The starting design is a nanobody modelled against a LuxR family transcriptional regulator from Bacillota, and it sits with one framework face and its CDR3 loop laid against the target. All structures and binding effects described here are predicted by computation, and none has been measured at the bench.

The target sequence, which may be a single domain of the protein: MNQERKKQLLEEYKTMPTYYGIIQIKNEKNGKIFIEAVPNIKNRWHFYKLNLDNNFYRNSLLQADWFTYKEESFSYEVLWKKKTDDVDNMKEELKKRKKEWLLKLEPYGEKGYNKPMRE

The starting nanobody, numbered sequentially rather than by an antibody scheme: QVQLVESGGGLVQPGGSLRLSCVDSRSVSEDVFENWYRQAPGKERELVAALFNGIPTNYADSVKGRFTISRDNAKNTVYLQMRDLKPEDTAVYYCNLIDADGDTDDPWGQGTQVTVSS

Computed backbone of the complex, before any changes:
């Protein structure tokens, strides 16, 4: 790859928009949902499937049902997204947005896989 | 900001060795996987090796006996020692932290390119 092409690709990469957002994984067999705020939604579903297949979320309720119900029972949706370009503190922004969606959806117990947030 | 920085990639002949490094500027908490993944051109990203609380737990079948994952706690660095490299190991290699509770917020880094030319 020549010098000019490397410079062009780098510039395209720097200007490519990225989105943060709220994702939902839903078990279509029992209706339970999992909600998470993510700093980049690109390829997020593939990321979750790869890690769930390898049992990397082994402390979670989602992981247990992933093995029981199998991948084809689950669906993935981006509930909300926004460009990252004006966010000063992504960690705090994600915490805020996750709290809003958790209050709205209450994905706990029989309704979902999330652990209740502490105060 | 949280930063995972991969380094150590390069061009190497078949049979050669490389050691990849992943520096995490945050303190490591318990119940965290520190994993290496790779993505070859035109393929989906795959797991290469996993390390849970400093102990190796998984290797892809294609790298067993050739790759070793380890951690240096003093440097907050995870290593992937690659030996006997083959053309099919050519890929961008990524490290990532996975919270076993499912509460990860760490983004993917840009990765480090490994090219094994035959």
């Amino acid at each position: 790859m020549n010098q000019e092409r490397k410079k062009q690709l780098l510039e395209e990469y720097k200007t490519m928009p990225t989105y943060y957002g709220i994702i939902q994984i839903k078990n279509e067999k029992n209706g339970k949902i999992f909600i998470e705020a993510v700093p980049n939604i690109k390829n997020r579903w593939h990321f979750y499937k790869l890690n769930l297949d390898n049992n990397f979320y082994r402390n979670s309720l989602l992981q247990a049902d992933w093995f029981t119900y199998k991948e084809e029972s689950f669906s993935y949706e981006v509930l909300w997204k926004k460009k990252t370009d004006d966010v000063d503190n992504m960690k705090e922004e994600l915490k805020k947005r996750k709290k809003e969606w958790l209050l709205k959806l209450e994905p706990y117990g029989e309704k979902g896989y999330n652990k209740p947030m502490r105060e | 900001q949280v930063q995972l920085v991969e380094s150590g990639g390069g061009l190497v002949q078949p049979g050669g060795s490389l050691r990849l490094s992943c520096v995490d500027s945050r303190s490591v908490s318990e119940d965290v996987f520190e994993n290496w993944y790779r993505q070859a051109p035109g393929k989906e990203r795959e797991l290469v090796a996993a390390l849970f609380n400093g102990i190796p737990t998984n290797y892809a079948d294609s790298v067993k006996g050739r790759f070793t994952i380890s951690r240096d706690n003093a440097k907050n660095t995870v290593y992937l020692q690659m030996r006997d490299l083959k053309p099919e190991d050519t890929a961008v290699y990524y490290c990532n932290l996975i919270d076993a509770d499912g509460d990860t917020d760490d983004p993917w880094g840009q990765g480090t390119q490994v090219t094994v030319s035959s």

Target Phe56 is surrounded by binder Phe33 and Asn35 from CDR1, Leu47 from the framework, Ala50 from CDR2 and Ile98 from CDR3. The binder framework also meets a target helix, with Tyr37 against target Leu50 and Asn51, Glu44 and Arg45 at target His46, and Trp108 on target Phe47. In CDR3, binder Ala100 makes backbone-to-backbone hydrogen bonds with target Arg58 and Asn59, while binder Asp101 hydrogen-bonds to target Asn59 and forms a salt bridge with target Lys115. Every edit is made to the binder, on the best design so far, which I call the parent sequence.

Ala50Ile+Asp99Lys is far inferior to the parent sequence by the score. Binder Ala50 lies against target Phe56, and Asp99 only grazes target Phe56 and Tyr57. The edited nanobody cannot be placed with confidence, so there are no new contacts to read. A branched isoleucine may crowd the ring, but the charge reversal could equally be responsible.

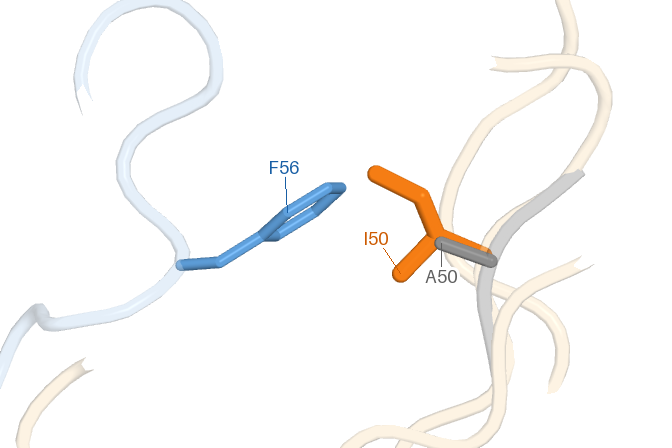
Ala50Ile beside target Phe56, overlaid on the parent pose, with the old side chain gray, the new one orange and the target blue. In every panel, a dashed line is a polar contact in that particular model; only those that persist from model to model count as bonds in the text.

With Thr104Tyr+Asp105Trp, the design is far inferior by the score. The original CDR3 residues just brush target Glu36 and Pro39, respectively. Large aromatics could in principle add buried surface, but no reliable pose emerges, perhaps because the loop cannot accommodate both rings.

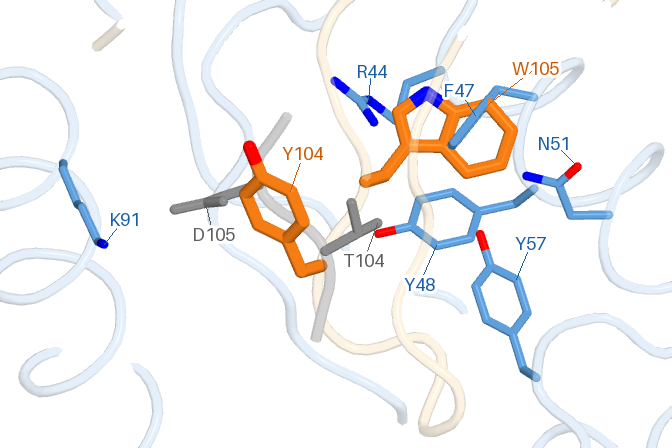
Thr104Tyr+Asp105Trp overlaid on the parent pose, near target Arg44, Phe47, Tyr48 and Tyr57.

Asp31Phe+Phe33Met also comes out far inferior. Binder Phe33 rests on target Phe56 and Arg58, whereas Asp31 hardly reaches target Asn59. A flat ring suits both an aromatic neighbour and an arginine, so replacing it with flexible methionine may be why the placement becomes uncertain, although the two edits cannot be separated.

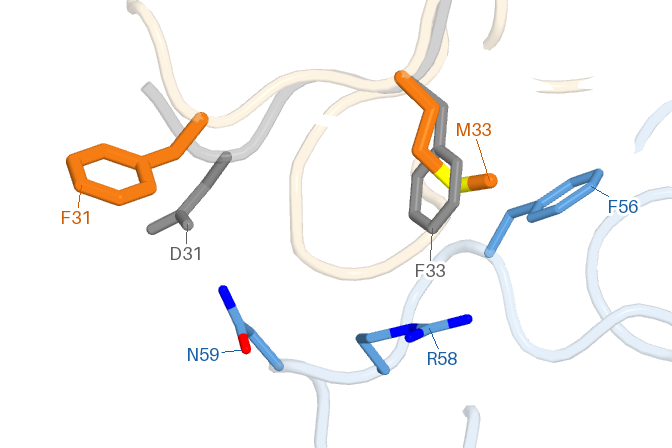
Asp31Phe+Phe33Met on the parent pose, with target Phe56, Arg58 and Asn59.

The score rates Asn35Phe+Asp103His as greatly inferior to the parent sequence. Binder Asn35 belongs to the cradle around target Phe56, and Asp103 skims target Glu36 and Lys98. The design finds no convincing seat. I suspect that a phenylalanine fits poorly where the small amide sits, though the histidine may contribute.

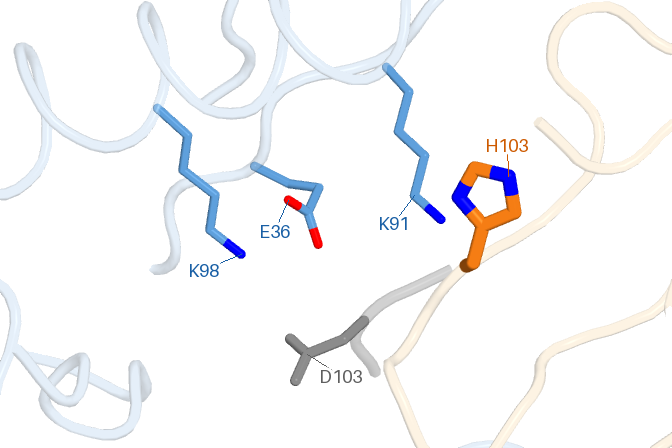
Asp103His superposed on the parent pose, with target Glu36, Lys91 and Lys98.

Gly102His+Asp103Glu+Pro107Tyr gives a far inferior score. All three original residues make only glancing contact: Gly102 with target Phe34, Glu36 and Tyr57, Asp103 with target Glu36 and Lys98, and Pro107 with target Pro39. Such light contacts do not explain why the model loses a dependable pose.

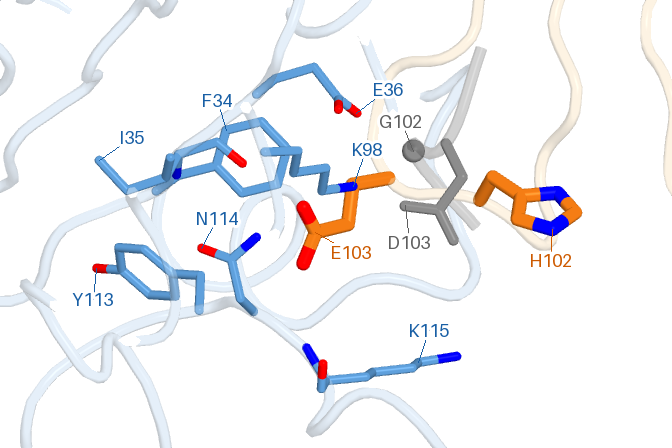
Gly102His+Asp103Glu on the parent pose, near target Phe34, Glu36, Lys98 and Lys115.

Asn96Tyr+Ile98Asn is inferior by a wide margin. Binder Ile98 nestles among target Phe47, Phe56 and Tyr57, with Asn96 at the fringe of target Phe47. The new complex is too uncertain to inspect, but a polar amide is plausibly a poor substitute for isoleucine among aromatic rings, and the tyrosine adds bulk nearby.

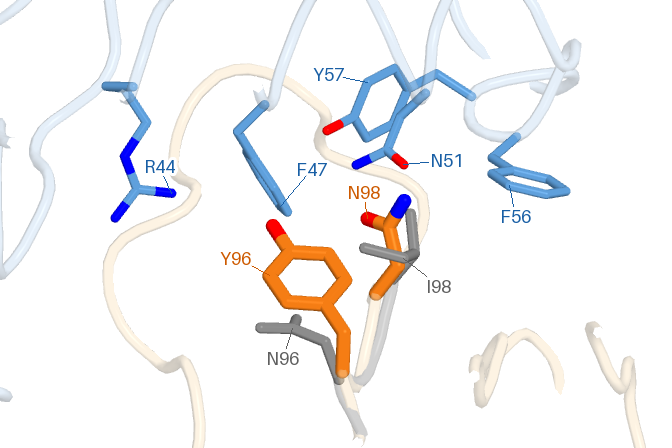
Asn96Tyr+Ile98Asn overlaid on the parent pose, among target Phe47, Asn51, Phe56 and Tyr57.

For Phe33Ile+Asn35Met+Pro107Leu, the score is again far inferior. Two of the binder residues around target Phe56 change together, along with the proline near target Pro39, and no trustworthy pose remains. All the replacements are hydrophobic, which suggests that greasiness alone cannot stand in for the original shapes.

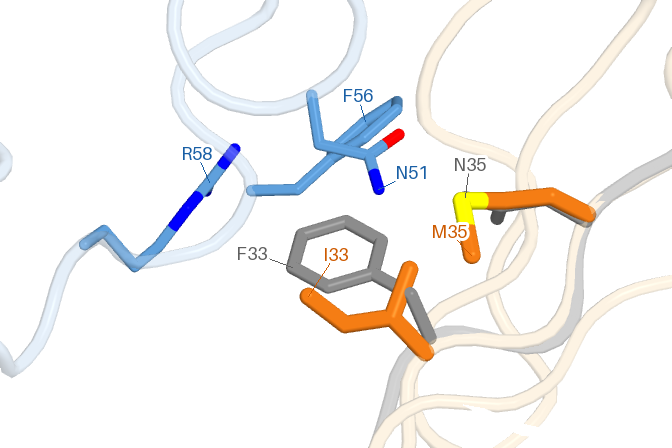
Phe33Ile+Asn35Met on the parent pose, beside target Asn51, Phe56 and Arg58.

Asp101Ala+Asp105Val proves far inferior to the parent sequence. Alanine can reproduce neither the salt bridge from Asp101 to target Lys115 nor its hydrogen bond to target Asn59, while Asp105 has only a faint contact with target Pro39 to lose. The first edit is thus the likelier cause, though there is no firm pose to check.

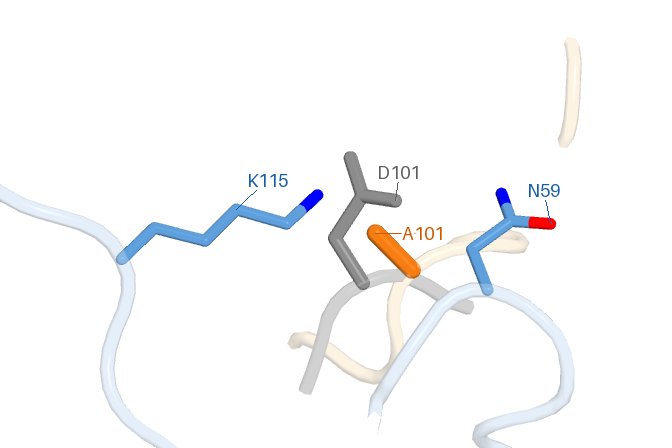
Asp101Ala superposed on the parent pose, with target Asn59 and Lys115.

Asp101Pro+Asp103Gly is inferior by the score. Binder Pro101 gives up the polar links to target Asn59 and Lys115 and settles on a largely hydrophobic patch of target Phe34, Tyr57, Ser60 and Leu62. Binder Gly103 makes no consistent contact. Elsewhere, binder Ala100 loses its backbone bonds to target Arg58 and Asn59, and Ile98 leaves target Phe47. The new packing apparently does not repay those losses.

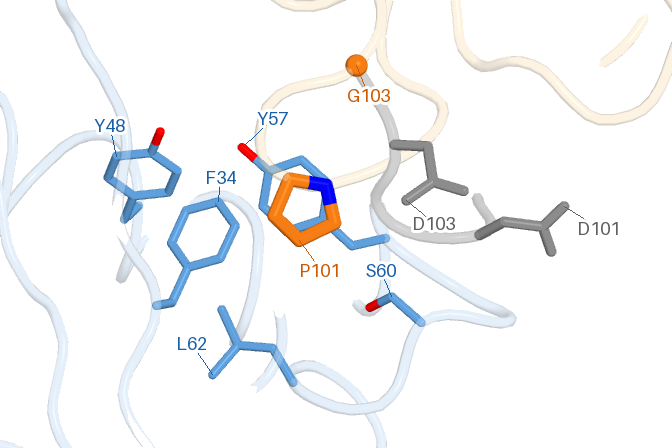
Asp101Pro+Asp103Gly with the parent binder laid onto the new pose, near target Phe34, Tyr57, Ser60 and Leu62.

Asp31Asn+Ile98Val+Ala100Asp is about level by the score, so the starting design remains the parent sequence. Binder Asn31 has no lasting contact, and the shorter Val98 meets target Asn51 and Tyr57 while letting go of target Phe47 and Phe56. Binder Asp100 keeps the backbone pairing and adds packing against target Asn59, although Asp101 loses its hydrogen bond there. Gains and losses may roughly cancel, and the main-chain bonds evidently survive a change of side chain.

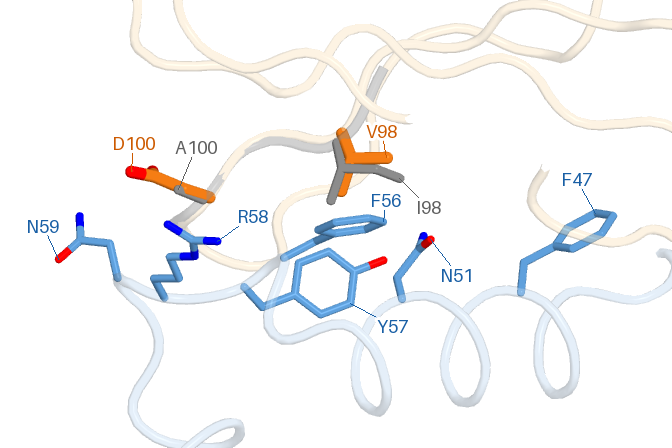
Ile98Val+Ala100Asp with target Phe47, Asn51, Phe56, Tyr57, Arg58 and Asn59.

By the score, Asp31Glu+Asn35Asp+Asn58Val is far inferior. Binder Asp31 and Asn58 are peripheral, the latter brushing target Asn54 and Phe56 from CDR2, but Asn35 sits directly against target Phe56. The design has no secure placement. Aspartate is nearly the same size as asparagine, so the trouble may be a charge buried beside the ring.

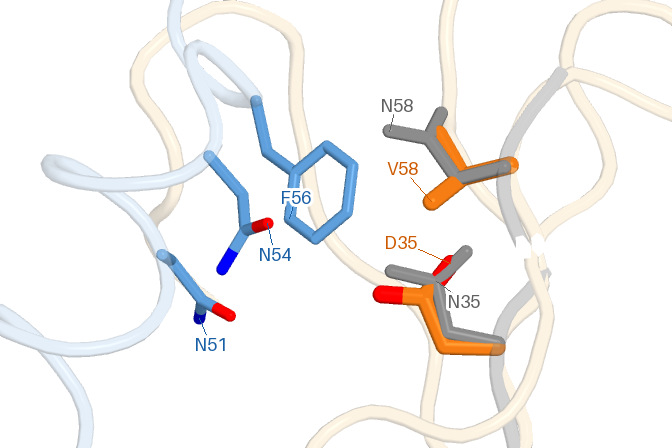
Asn35Asp+Asn58Val overlaid on the parent pose, with target Asn51, Asn54 and Phe56.

Asp101Ile+Asp103Lys is likewise greatly inferior. It removes the acid paired with target Lys115 and puts a positive charge near target Lys98. Both changes could be electrostatically unfavorable, though the pose is too doubtful to confirm either.

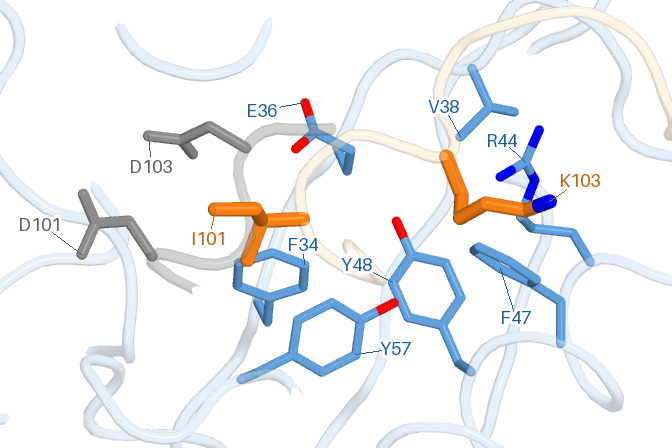
Asp101Ile+Asp103Lys on the parent pose, near target Phe34, Glu36, Arg44, Tyr48 and Tyr57.

Ala100Gln+Asp101Glu+Gly102Ile is superior by the score and becomes the parent sequence. Where glycine offered almost nothing, binder Ile102 lies against target Phe34, Tyr48, Tyr57, Ser60 and Leu62. Binder Gln100 retains the backbone bonds to target Arg58 and Asn59 and packs against both, and Glu101 keeps the salt bridge to target Lys115 while leaning on target Asn59. The pose shifts, and binder Ile98 parts from target Phe47. The likely advantage is that the loop covers the patch Pro101 found without surrendering its polar anchors, but no single edit can take the credit.

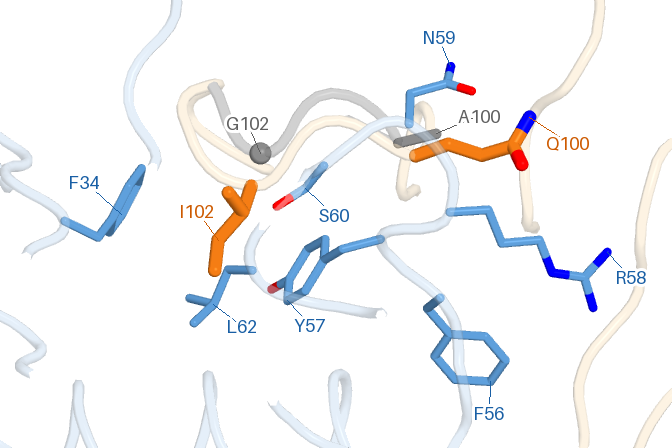
Ala100Gln+Gly102Ile with target Phe34, Tyr57, Arg58, Asn59, Ser60 and Leu62.

Adding Asp103Pro+Thr104Lys gives a design superior to that parent sequence, and both edits are carried forward. The old residues only graze target Glu36. Binder Pro103 now rests on target Tyr48 and Tyr57 and makes backbone hydrogen bonds to target Arg44 and Tyr48, while Lys104 lies along target Glu36 and adds a backbone bond to target Arg44. Proline sits well against aromatic rings and may hold the main chain in a useful shape. The lysine's charge may also suit the nearby glutamate, although no salt bridge is modelled.

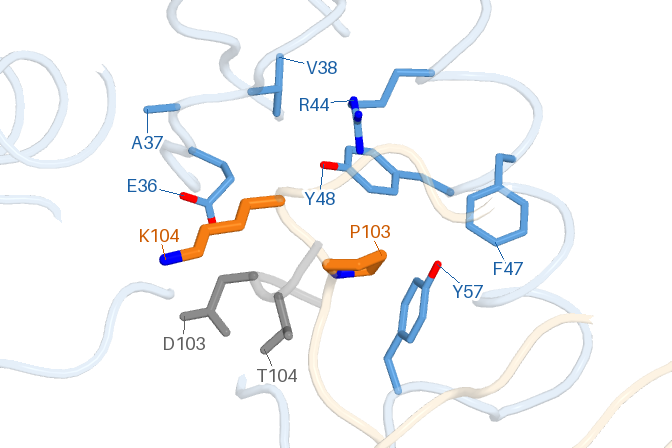
Asp103Pro+Thr104Lys with the parent binder laid onto the new pose, near target Glu36, Arg44, Tyr48 and Tyr57.

Phe52Ser+Glu101Arg+Ile102Leu is far inferior by the score. Binder Arg101 loses the salt bridge to target Lys115 and finds no stable partner, Leu102 stays on the patch but misses target Tyr48, and Ser52 in CDR2 drops a faint contact with target Arg58. The backbone bonds from binder Gln100 to target Arg58 and Asn59 also go, as does the one from Pro103 to target Tyr48. My reading is that the charge reversal unseats the loop, though the other edits may share the blame.

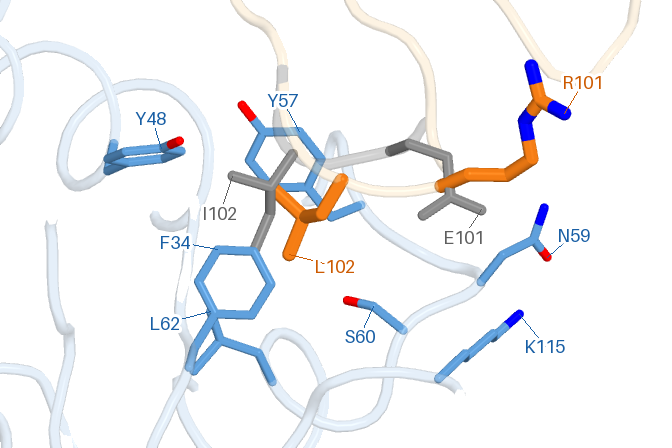
Glu101Arg+Ile102Leu with target Phe34, Tyr48, Tyr57, Asn59, Leu62 and Lys115.

The score puts Phe52Leu+Asn58Ser+Ile102Pro as far inferior to the parent sequence. Binder Leu52 still skims target Arg58, and Ser58 loses the light contacts with target Asn54 and Phe56. Binder Pro102 covers the patch except for target Leu62, and Pro103 gains target Phe47. These modest changes do not account for so large a drop, although consecutive prolines might strain the loop.

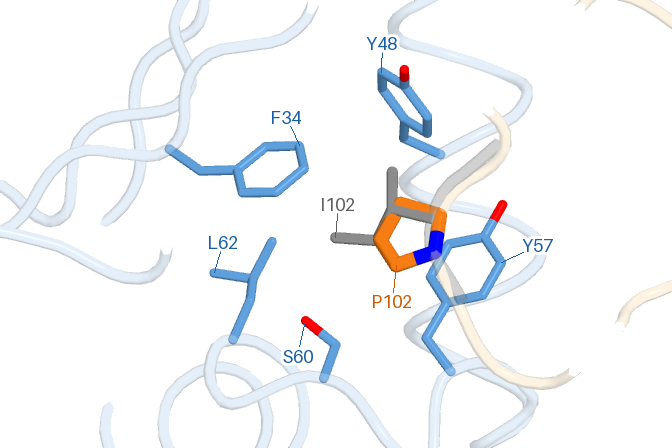
Ile102Pro with target Phe34, Tyr48, Tyr57, Ser60 and Leu62.

The best design overall therefore carries Ala100Gln+Asp101Glu+Gly102Ile+Asp103Pro+Thr104Lys. It is far superior to the starting design by the score, and its interface is predicted with confidence.

Its sequence: QVQLVESGGGLVQPGGSLRLSCVDSRSVSEDVFENWYRQAPGKERELVAALFNGIPTNYADSVKGRFTISRDNAKNTVYLQMRDLKPEDTAVYYCNLIDQEIPKDDPWGQGTQVTVSS

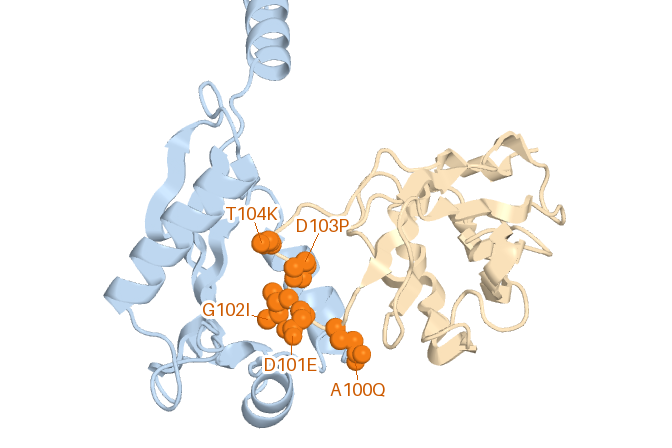
The whole final complex, with the target pale blue, the binder pale orange and the side chains that differ from the start as orange spheres.

Against this target, the predictions favor a binder that keeps the cradle around target Phe56: an aromatic at binder position 33, a small neutral amide at 35, leucine at 47, a small residue at 50 and a branched hydrophobe at 98. Binder Tyr37, Glu44, Arg45 and Trp108 remain against the target helix, though no edit tests them.

The predicted gains lie in CDR3. Binder position 100 should keep its backbone paired with target Arg58 and Asn59, and 101 should be acidic to meet target Lys115. Isoleucine at 102 covers the patch around target Phe34, Tyr48, Tyr57 and Leu62, while proline at 103 and lysine at 104 add packing and bring the main chain to target Arg44. Since the edits all come in groups, each of these preferences is an inference. The predictions disfavor designs that remove or reverse the charge at 101, put bulk or charge into the cradle, place large aromatics at 104 and 105, or gain hydrophobic contact at the cost of the loop's backbone bonds.